Q: The target is an HTH arsR-type domain-containing protein from Gammaproteobacteria.

Target sequence: MDSIESAKVLKELGHPERLRVFQELSDVGLEGITVGELRDRLKLNGSTLSNYLSNLVAVNLVVQVREGKSIRCTANYDTFDAAFDYIRRNCGKCPATY

Starting minibinder: DNYDFSNFSPELREIFEKGIRDVREGKDSEPFFKAIQAMADELEKAAASGDKEKEKQAKQLLYYLGKELRPILKNN

Here is the predicted structure of the unmutated complex.
Amino acid sequence: MDSIESAKVLKELGHPERLRVFQELSDVGLEGITVGELRDRLKLNGSTLSNYLSNLVAVNLVVQVREGKSIRCTANYDTFDAAFDYIRRNCGKCPATY
Amino acid sequence: DNYDFSNFSPELREIFEKGIRDVREGKDSEPFFKAIQAMADELEKAAASGDKEKEKQAKQLLYYLGKELRPILKNN
Repeated sequence: MDSIESAKVLKELGHPERLRVFQELSDVGLEGITVGELRDRLKLNGSTLSNYLSNLVAVNLVVQVREGKSIRCTANYDTFDAAFDYIRRNCGKCPATY
Repeated sequence: DNYDFSNFSPELREIFEKGIRDVREGKDSEPFFKAIQAMADELEKAAASGDKEKEKQAKQLLYYLGKELRPILKNN
């Protein structure tokens, strides 16, 4: 993890609709949810959700696995924690702990 | 709240301070998300240009935004 990687992670979550997508995946848990089911829960059109998921996958906040004709999405909680911990450790005067 | 904006514009300072204040007060979170976007952009630019002082300052500011973001992610 470096400055550019950590900034990109936080930037993608610094978008209210992408954050909403990530939160829903977080709520579902480790089993994840299909793109179709996620679209239905969030009431997003398919192209909008696809764009949001693509951005989150690009920074490793979401992992996608093909299951036949469906794609299953899971949240990668470790990616945010790694980016935030990098920033905390490398900001100079920030506390070492919360 | 001793934020160091010495290498950043007054406009960026205003965006940041409004974002932090409003989310802490339970108000509209749009300024908070705008602040994250702006500070993440500043960190990317500083890192890409090799400006270590600006990079450190951007990390300090982004850390404070991330502190507010983390509880949002963990609590629905």

A: Nothing here is measured: every structure and outcome is a computed prediction.

Q: The first variant makes the binder replacements D41E, L43E and L69I. Asp41 forms a salt bridge with target Lys11, Leu43 rests against target Ser3 and Ala7, and Leu69 meets target Leu19. Would they tighten or loosen the grip?

A: Loosen it greatly, the prediction says, so the starting design stays. No reliable pose emerges. Putting a charge in place of Leu43 may be costly, but the three effects cannot be separated.

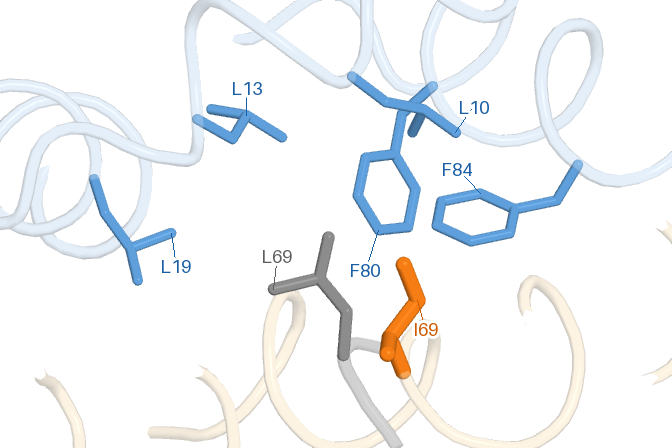
L69I near target Leu13, Leu19 and Phe80, with the old side chain gray, the new one orange and target residues blue. Only one of the repeated predictions is pictured each time, with dashes for its possible hydrogen bonds; the description keeps to bonds found in a majority of the models.

Q: Binder Leu73 lies against target Leu19, Phe22 and Phe80. Does L73I hurt binding?

A: No, it is predicted to help greatly, and this becomes the best design so far. Ile73 keeps Phe22 and Phe80 but leaves Leu19, and binder Arg70 loses its salt bridge to target Asp81. The branched side chain may suit this aromatic patch, though the contacts do not explain the gain.

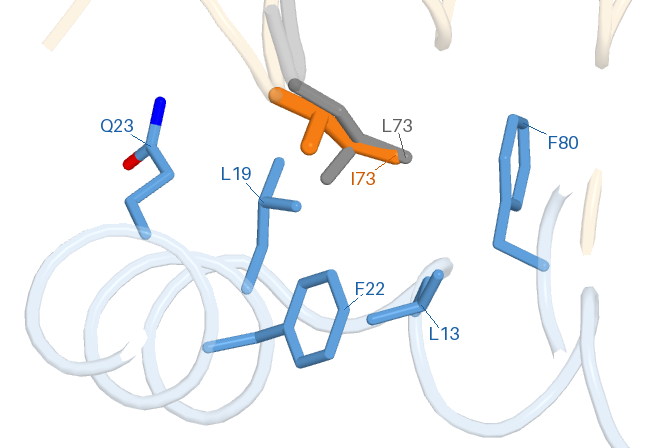
L73I with target Leu19, Phe22 and Phe80.

Q: Binder Tyr63 touches target Phe84, Arg88 and Cys94. How would Y63G change engagement?

A: It weakens predicted engagement sharply and is dropped. Gly63 only grazes target Ile87 and Cys91, the pose shifts, and binder Gln37 loses its hydrogen bonds to the target backbone. Removing the ring probably leaves a gap, and glycine also tends to destabilize helices.

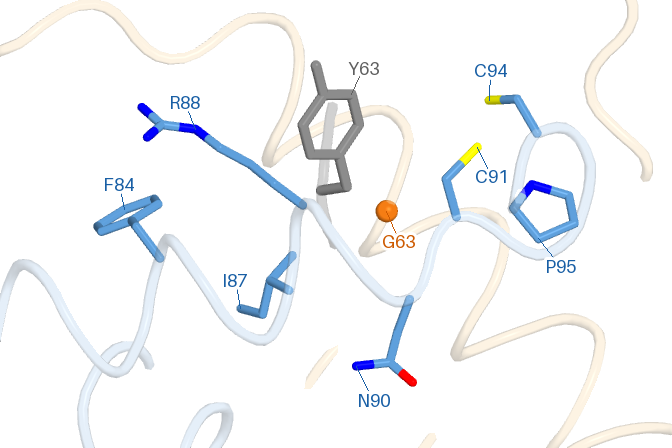
Y63G with target Phe84, Ile87, Arg88, Cys91 and Cys94.

Q: Binder Glu44 touches target Ala7 and Lys8. Lys59 hydrogen-bonds to target Ser3 and meets Asn90 and Cys91, while Leu62 sits against target Leu10 and Ile87. What's the effect of E44R, K59M and L62F?

A: Negative, as modelled, so they are not kept. Arg44 finds no stable contact, Met59 loses the hydrogen bond, and Phe62 adds target Ala7. Arginine near the target's Lys8 may be repelled, but any of the three could contribute.

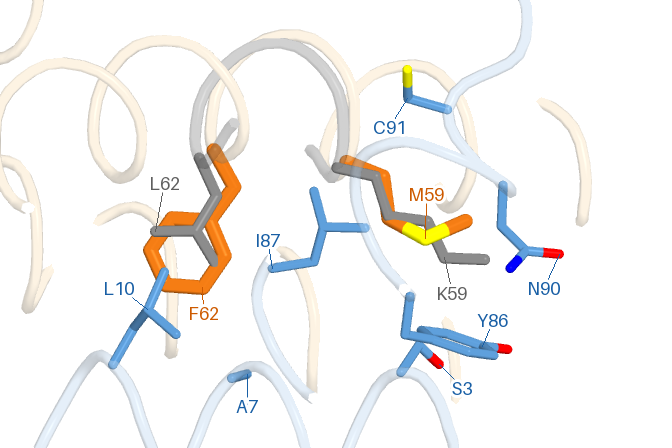
K59M and L62F with target Ser3, Leu10, Ile87, Asn90 and Cys91.

Q: Binder Ala40 touches target Ala7 and Lys11, Tyr63 meets target Phe84, Arg88 and Cys94, and Ile73 meets target Phe22 and Phe80. Do A40S, Y63F and I73L render the binder less effective?

A: No, it is predicted to be about equally effective, and the Ile73 design stays. Ser40 adds a hydrogen bond to Ala7's backbone, Phe63 loses Cys94, and Leu73 also reaches target Leu13, Leu19 and Tyr77. Since this undoes the helpful L73I, the other replacements may be compensating.

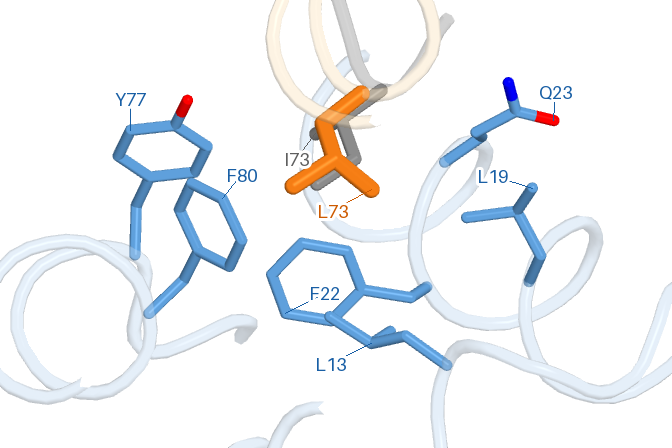
I73L with target Leu13, Leu19, Phe22, Tyr77 and Phe80.

Q: Binder Phe33 covers target Gly14, His15, Pro16 and Leu19. Would F33Y tighten or loosen the grip?

A: Neither, by the prediction, so Phe33 stays. Tyr33 covers the same residues, and binder Ile72 picks up Leu19. The ring seems to do the work, with the hydroxyl adding little.

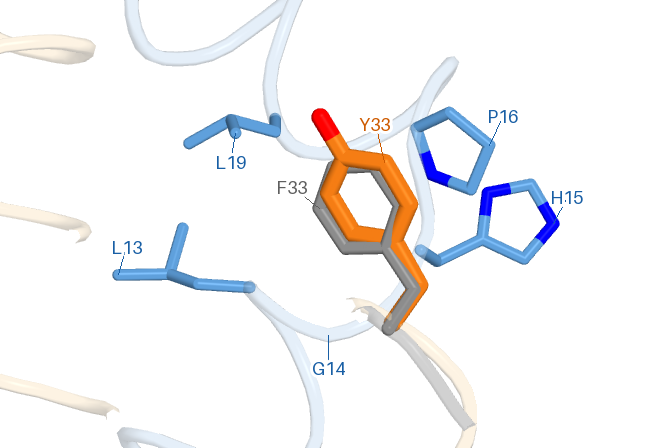
F33Y with target Gly14, His15, Pro16 and Leu19.

Q: Binder Lys59 engages target Ser3, Asn90 and Cys91, Gln60 brushes target Cys91 and Lys93, and Ile73 meets target Phe22 and Phe80. Do K59L, Q60W and I73Q hurt binding?

A: Yes, predicted binding suffers badly, and they are discarded. Leu59 trades Ser3 for target Tyr86 and Ile87, Trp60 leans on Cys91, and Gln73 keeps only Phe80. Binder Lys67 and Arg70 lose contact with target Phe84 and Phe80, respectively. A polar residue in the greasy site at 73 is a plausible, unproven cause.

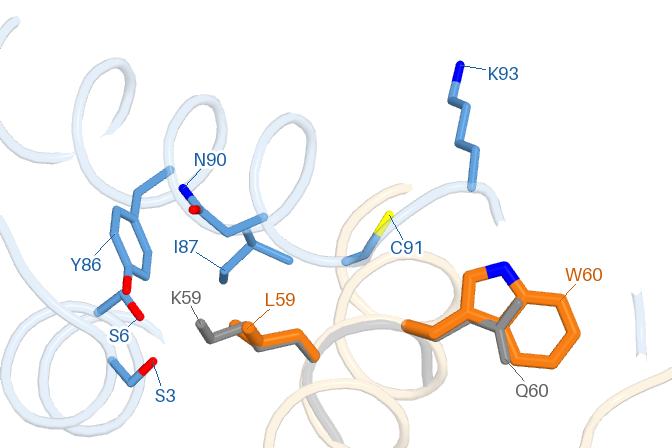
K59L and Q60W with target Tyr86, Ile87, Asn90 and Cys91.

Q: Binder Gln37 touches target Lys11 and hydrogen-bonds to the backbone of both Lys11 and Gly14. How would Q37R change engagement?

A: It leaves predicted engagement about unchanged, and Gln37 stays. Arg37 gives up Lys11 but keeps the bond to Gly14 and settles against it, which may be enough.

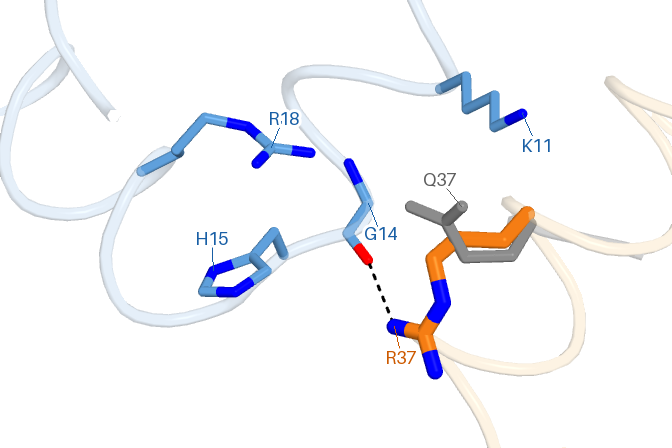
Q37R with target Lys11 and Gly14.

Q: Binder Ala40 meets target Ala7 and Lys11, Gln60 skims target Cys91 and Lys93, and Tyr63 touches target Phe84, Arg88 and Cys94. What's the effect of A40S, Q60H and Y63F?

A: Positive, as computed, making this the best design so far, with Ile73 retained. Ser40 hydrogen-bonds to Ala7's backbone, His60 sits properly against Cys91 and Lys93, and Phe63 extends to target Pro95 and Tyr98. Fuller contact with the target's C-terminal loop may explain it. The earlier variant with A40S and Y63F differs at both 60 and 73, so no single replacement earns the credit.

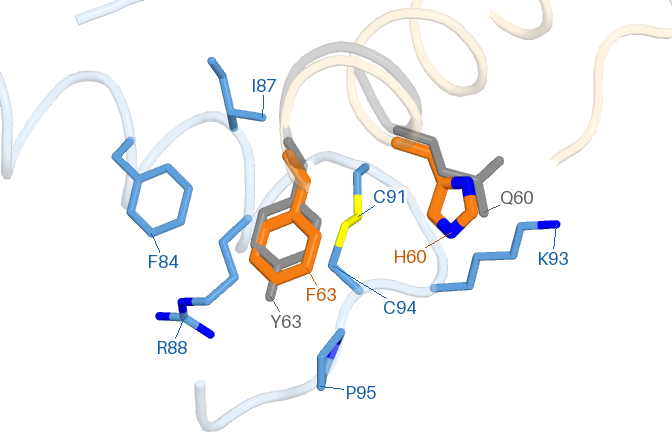
Y63F and Q60H with target Phe84, Arg88, Cys91, Lys93, Cys94 and Pro95.

Q: In this design binder Phe33 still covers target Gly14, His15, Pro16 and Leu19. Does F33Y render it less effective?

A: No, about equally effective in the prediction, and Phe33 again stays. Tyr33 holds the same contacts. Elsewhere, binder Asn75 gains a hydrogen bond to target Asp27, and binder Glu55 sits less closely against target Ser3. Either ring appears to serve.

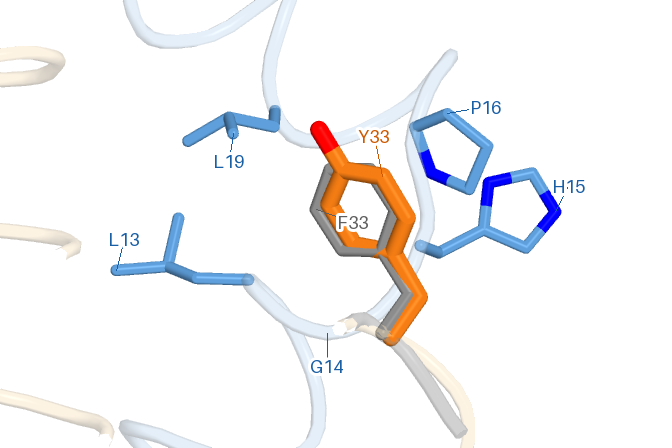
F33Y with target Gly14, His15, Pro16 and Leu19.

Q: Binder Lys59 now hydrogen-bonds to target Ser3 and Tyr86 and lies along Asn90 and Cys91. Would K59L tighten or loosen the grip?

A: Likely neither, as modelled, so Lys59 stays. Leu59 loses the hydrogen bonds, keeps Asn90 and Cys91, and adds target Ile87. Nonpolar contact may make up for the lost bonds, which also suggests that K59L is not the main fault in the variant with Q60W and I73Q.

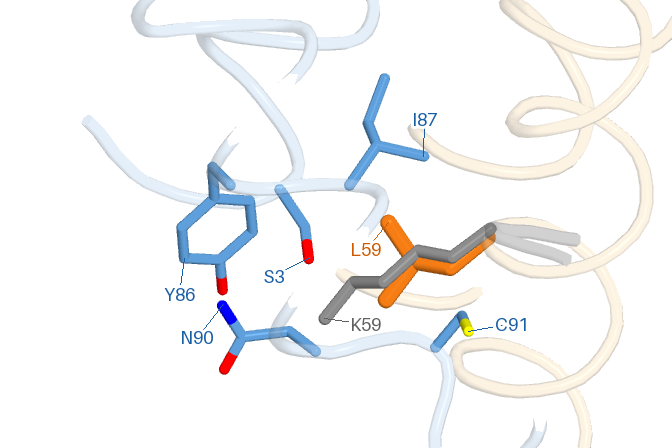
K59L with target Ser3, Tyr86, Ile87, Asn90 and Cys91.

Q: Binder Asp41 pairs with target Lys11, Lys59 bonds to target Ser3 and Tyr86, and Leu69 touches target Leu13 and Leu19. Do D41H, K59R and L69R hurt binding?

A: Yes, severely, by the prediction, and they are dropped. The binder has no dependable placement. Losing the salt bridge or pushing a charge between leucines could each be responsible, and K59R cannot be cleared.

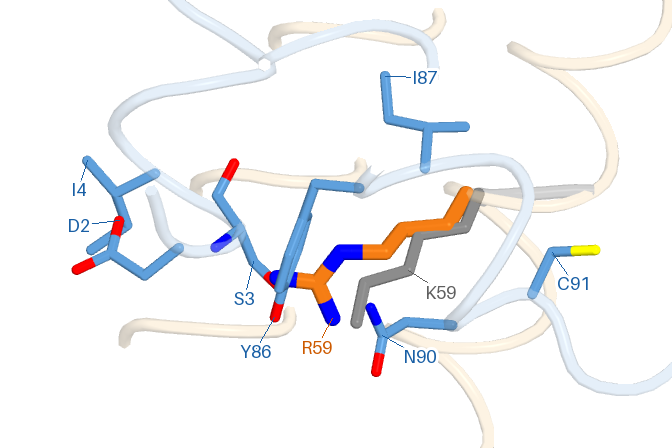
K59R laid onto the earlier design's pose, near target Ser3, Tyr86, Asn90 and Cys91.

Q: Binder Lys67 rests against target Phe84. How would K67V change engagement?

A: Predicted engagement stays about level, and Lys67 remains. Val67 touches Phe84 and target Tyr98, to which binder Arg70 gains a hydrogen bond. Lysine's carbon chain probably supplies the contact here, so its charge is dispensable.

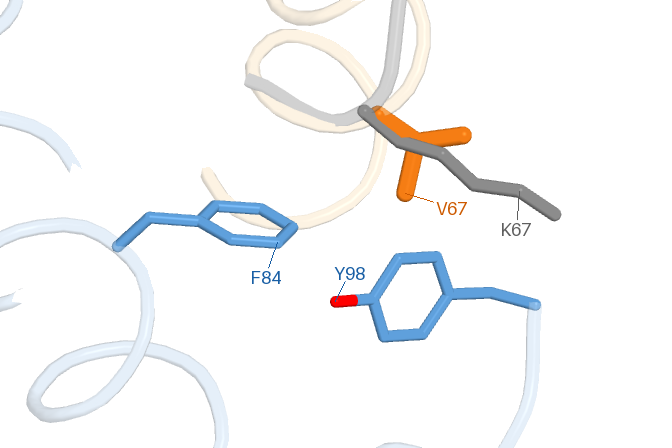
K67V with target Phe84 and Tyr98.

Q: Binder Glu55 hydrogen-bonds to target Ser3, Lys56 touches target Cys91 and Gly92, and the terminal Asn76 just reaches target Asp27. What's the effect of E55Q, K56Y and N76L?

A: Negative, and heavily so in the prediction, so none is kept. No trustworthy complex forms. Positions 55 and 56 are more involved in the interface than 76, making them the likelier suspects.

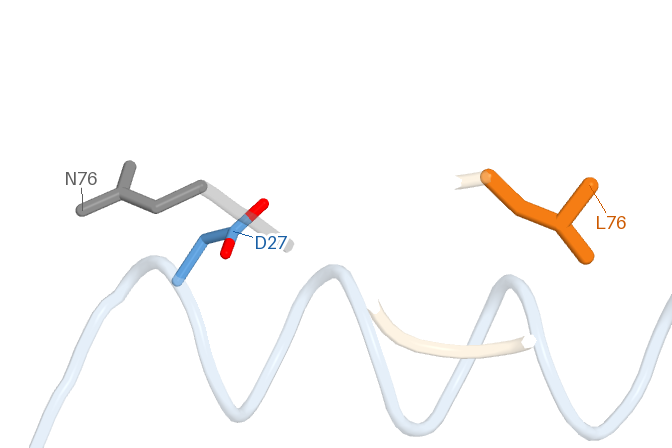
N76L laid onto the earlier design's pose, beside target Asp27.

Q: Binder Ile36 touches target Leu10 and Gly14, Leu62 meets target Leu10 and Ile87, and Arg70 lies along target Phe80, Phe84 and Tyr98. Do I36M, L62R and R70Y render the binder less effective?

A: Yes, far less effective, as computed, and they are set aside. The pose becomes too uncertain to read. Burying arginine against Leu10 and Ile87 is a likely problem, though it is not tested alone.

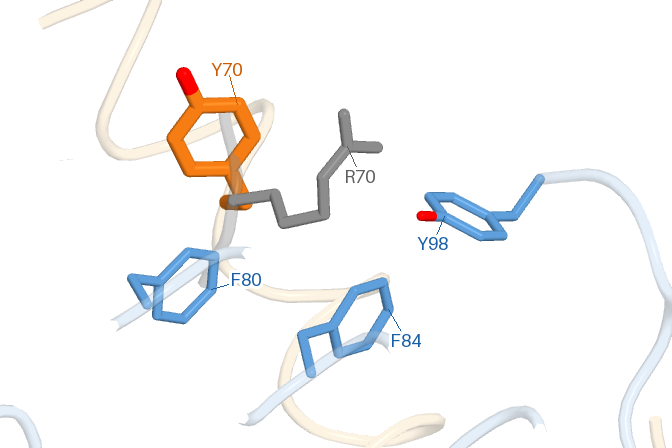
R70Y laid onto the earlier design's pose, with target Phe80, Phe84 and Tyr98.

Q: Binder Ile36 meets target Leu10 and Gly14, Lys59 bonds to target Ser3 and Tyr86, and Lys67 touches target Phe84. Would I36L, K59R and K67R tighten or loosen the grip?

A: They are predicted to loosen it and are not carried forward. Leu36 loses Leu10, Arg59 swaps Tyr86 for a bond to target Asn90's backbone, and Arg67 adds target Tyr98. Binder Ser40 also loses its hydrogen bond. A poorer fit along the target's first helix may outweigh the additions.

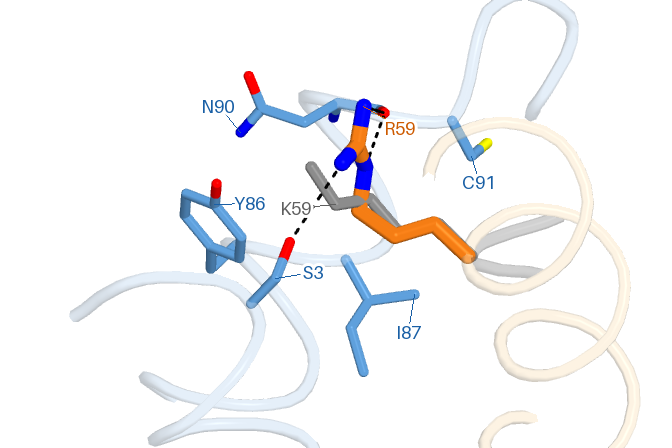
K59R with target Ser3, Tyr86, Asn90 and Cys91.

Q: Binder Phe63 contacts target Phe84, Arg88, Cys94, Pro95 and Tyr98. Does F63L hurt binding?

A: Yes, the predicted loss is large, and Phe63 stays. No credible pose remains. With tyrosine and phenylalanine working here but glycine and leucine failing, the site seems to need a broad aromatic ring rather than just something greasy.

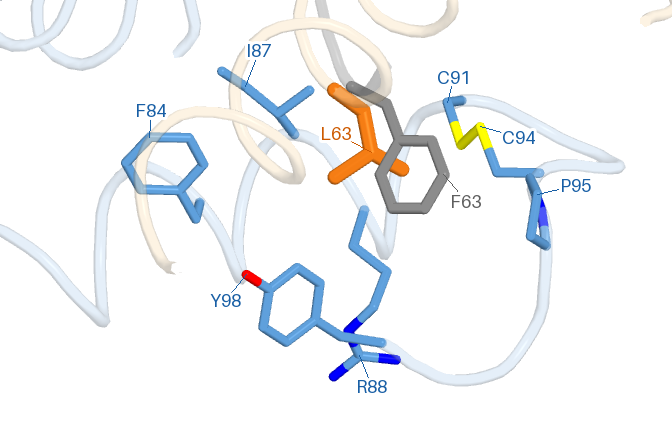
F63L with target Phe84, Arg88, Cys94, Pro95 and Tyr98.

Q: Binder Leu43 touches target Ser3 and Ala7, Ala47 meets target Ile4, and Ile73 sits against target Phe22, Tyr77 and Phe80. How would L43A, A47D and I73Q change engagement?

A: They weaken predicted engagement drastically and are rejected. The binder cannot be placed with any certainty. Each shrinks a nonpolar side chain or makes it polar, so the damage may be shared.

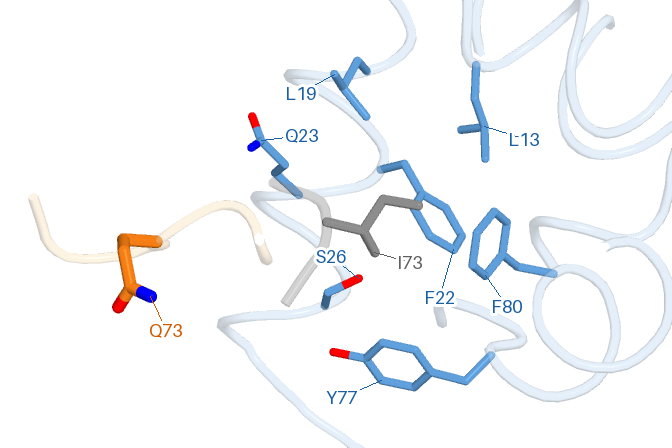
I73Q laid onto the earlier design's pose, with target Phe22, Tyr77 and Phe80.

Q: Binder Glu55 touches and hydrogen-bonds to target Ser3. What's the effect of E55R?

A: Negative, strongly so in the prediction, and Glu55 stays. No convincing pose survives. Ser3 lies at the start of a target helix, where negative charge is generally welcome, and arginine can neither supply that charge nor accept the hydrogen bond with its side chain. That would also fit the poor variant containing E55Q.

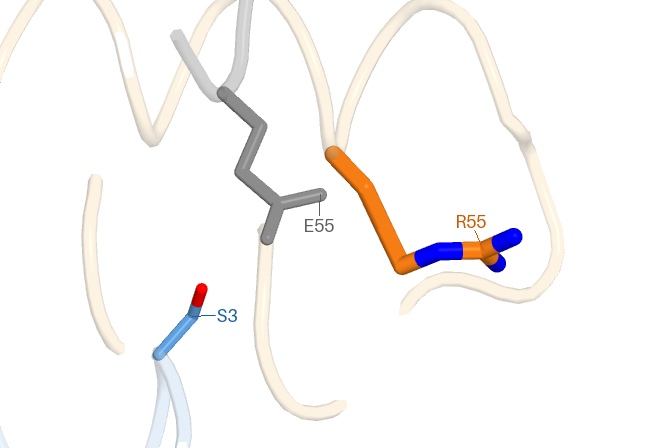
E55R laid onto the earlier design's pose, beside target Ser3.

Q: Which design is best overall?

A: The one carrying L73I, A40S, Q60H and Y63F. It is predicted to bind far better than the start, with a confidently modelled interface.

Final sequence: DNYDFSNFSPELREIFEKGIRDVREGKDSEPFFKAIQAMSDELEKAAASGDKEKEKQAKHLLFYLGKELRPIIKNN

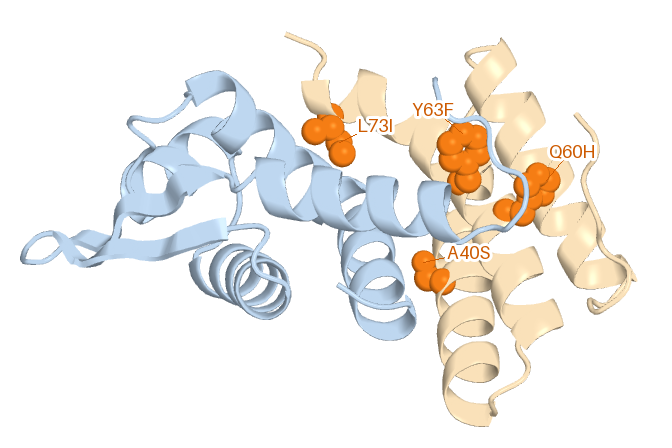
The final complex, target pale blue and binder pale orange, with side chains that differ from the start as orange spheres.

Q: What does this target want from a binder?

A: The predictions favor an interface carried by the binder's second and third helices. The clearest preferences are an aromatic ring at 63, against target Phe84 and the C-terminal loop; isoleucine at 73, against target Phe22 and Phe80; and glutamate at 55, facing target Ser3. Serine at 40 and histidine at 60 are favored as part of a set with Phe63.

Binder positions 36, 43, 47, 62 and 69 appear to want nonpolar side chains, and Asp41 pairs with target Lys11, though these are only changed in combinations. There is more latitude at 33 (phenylalanine or tyrosine), 37 (glutamine or arginine), 59 (lysine or leucine) and 67 (lysine or valine).

The predictions disfavor losing the ring at 63, reversing the charge at 55 and, more tentatively, placing charged or polar groups against the target's greasy patches. Extra contacts alone do not ensure better predicted binding.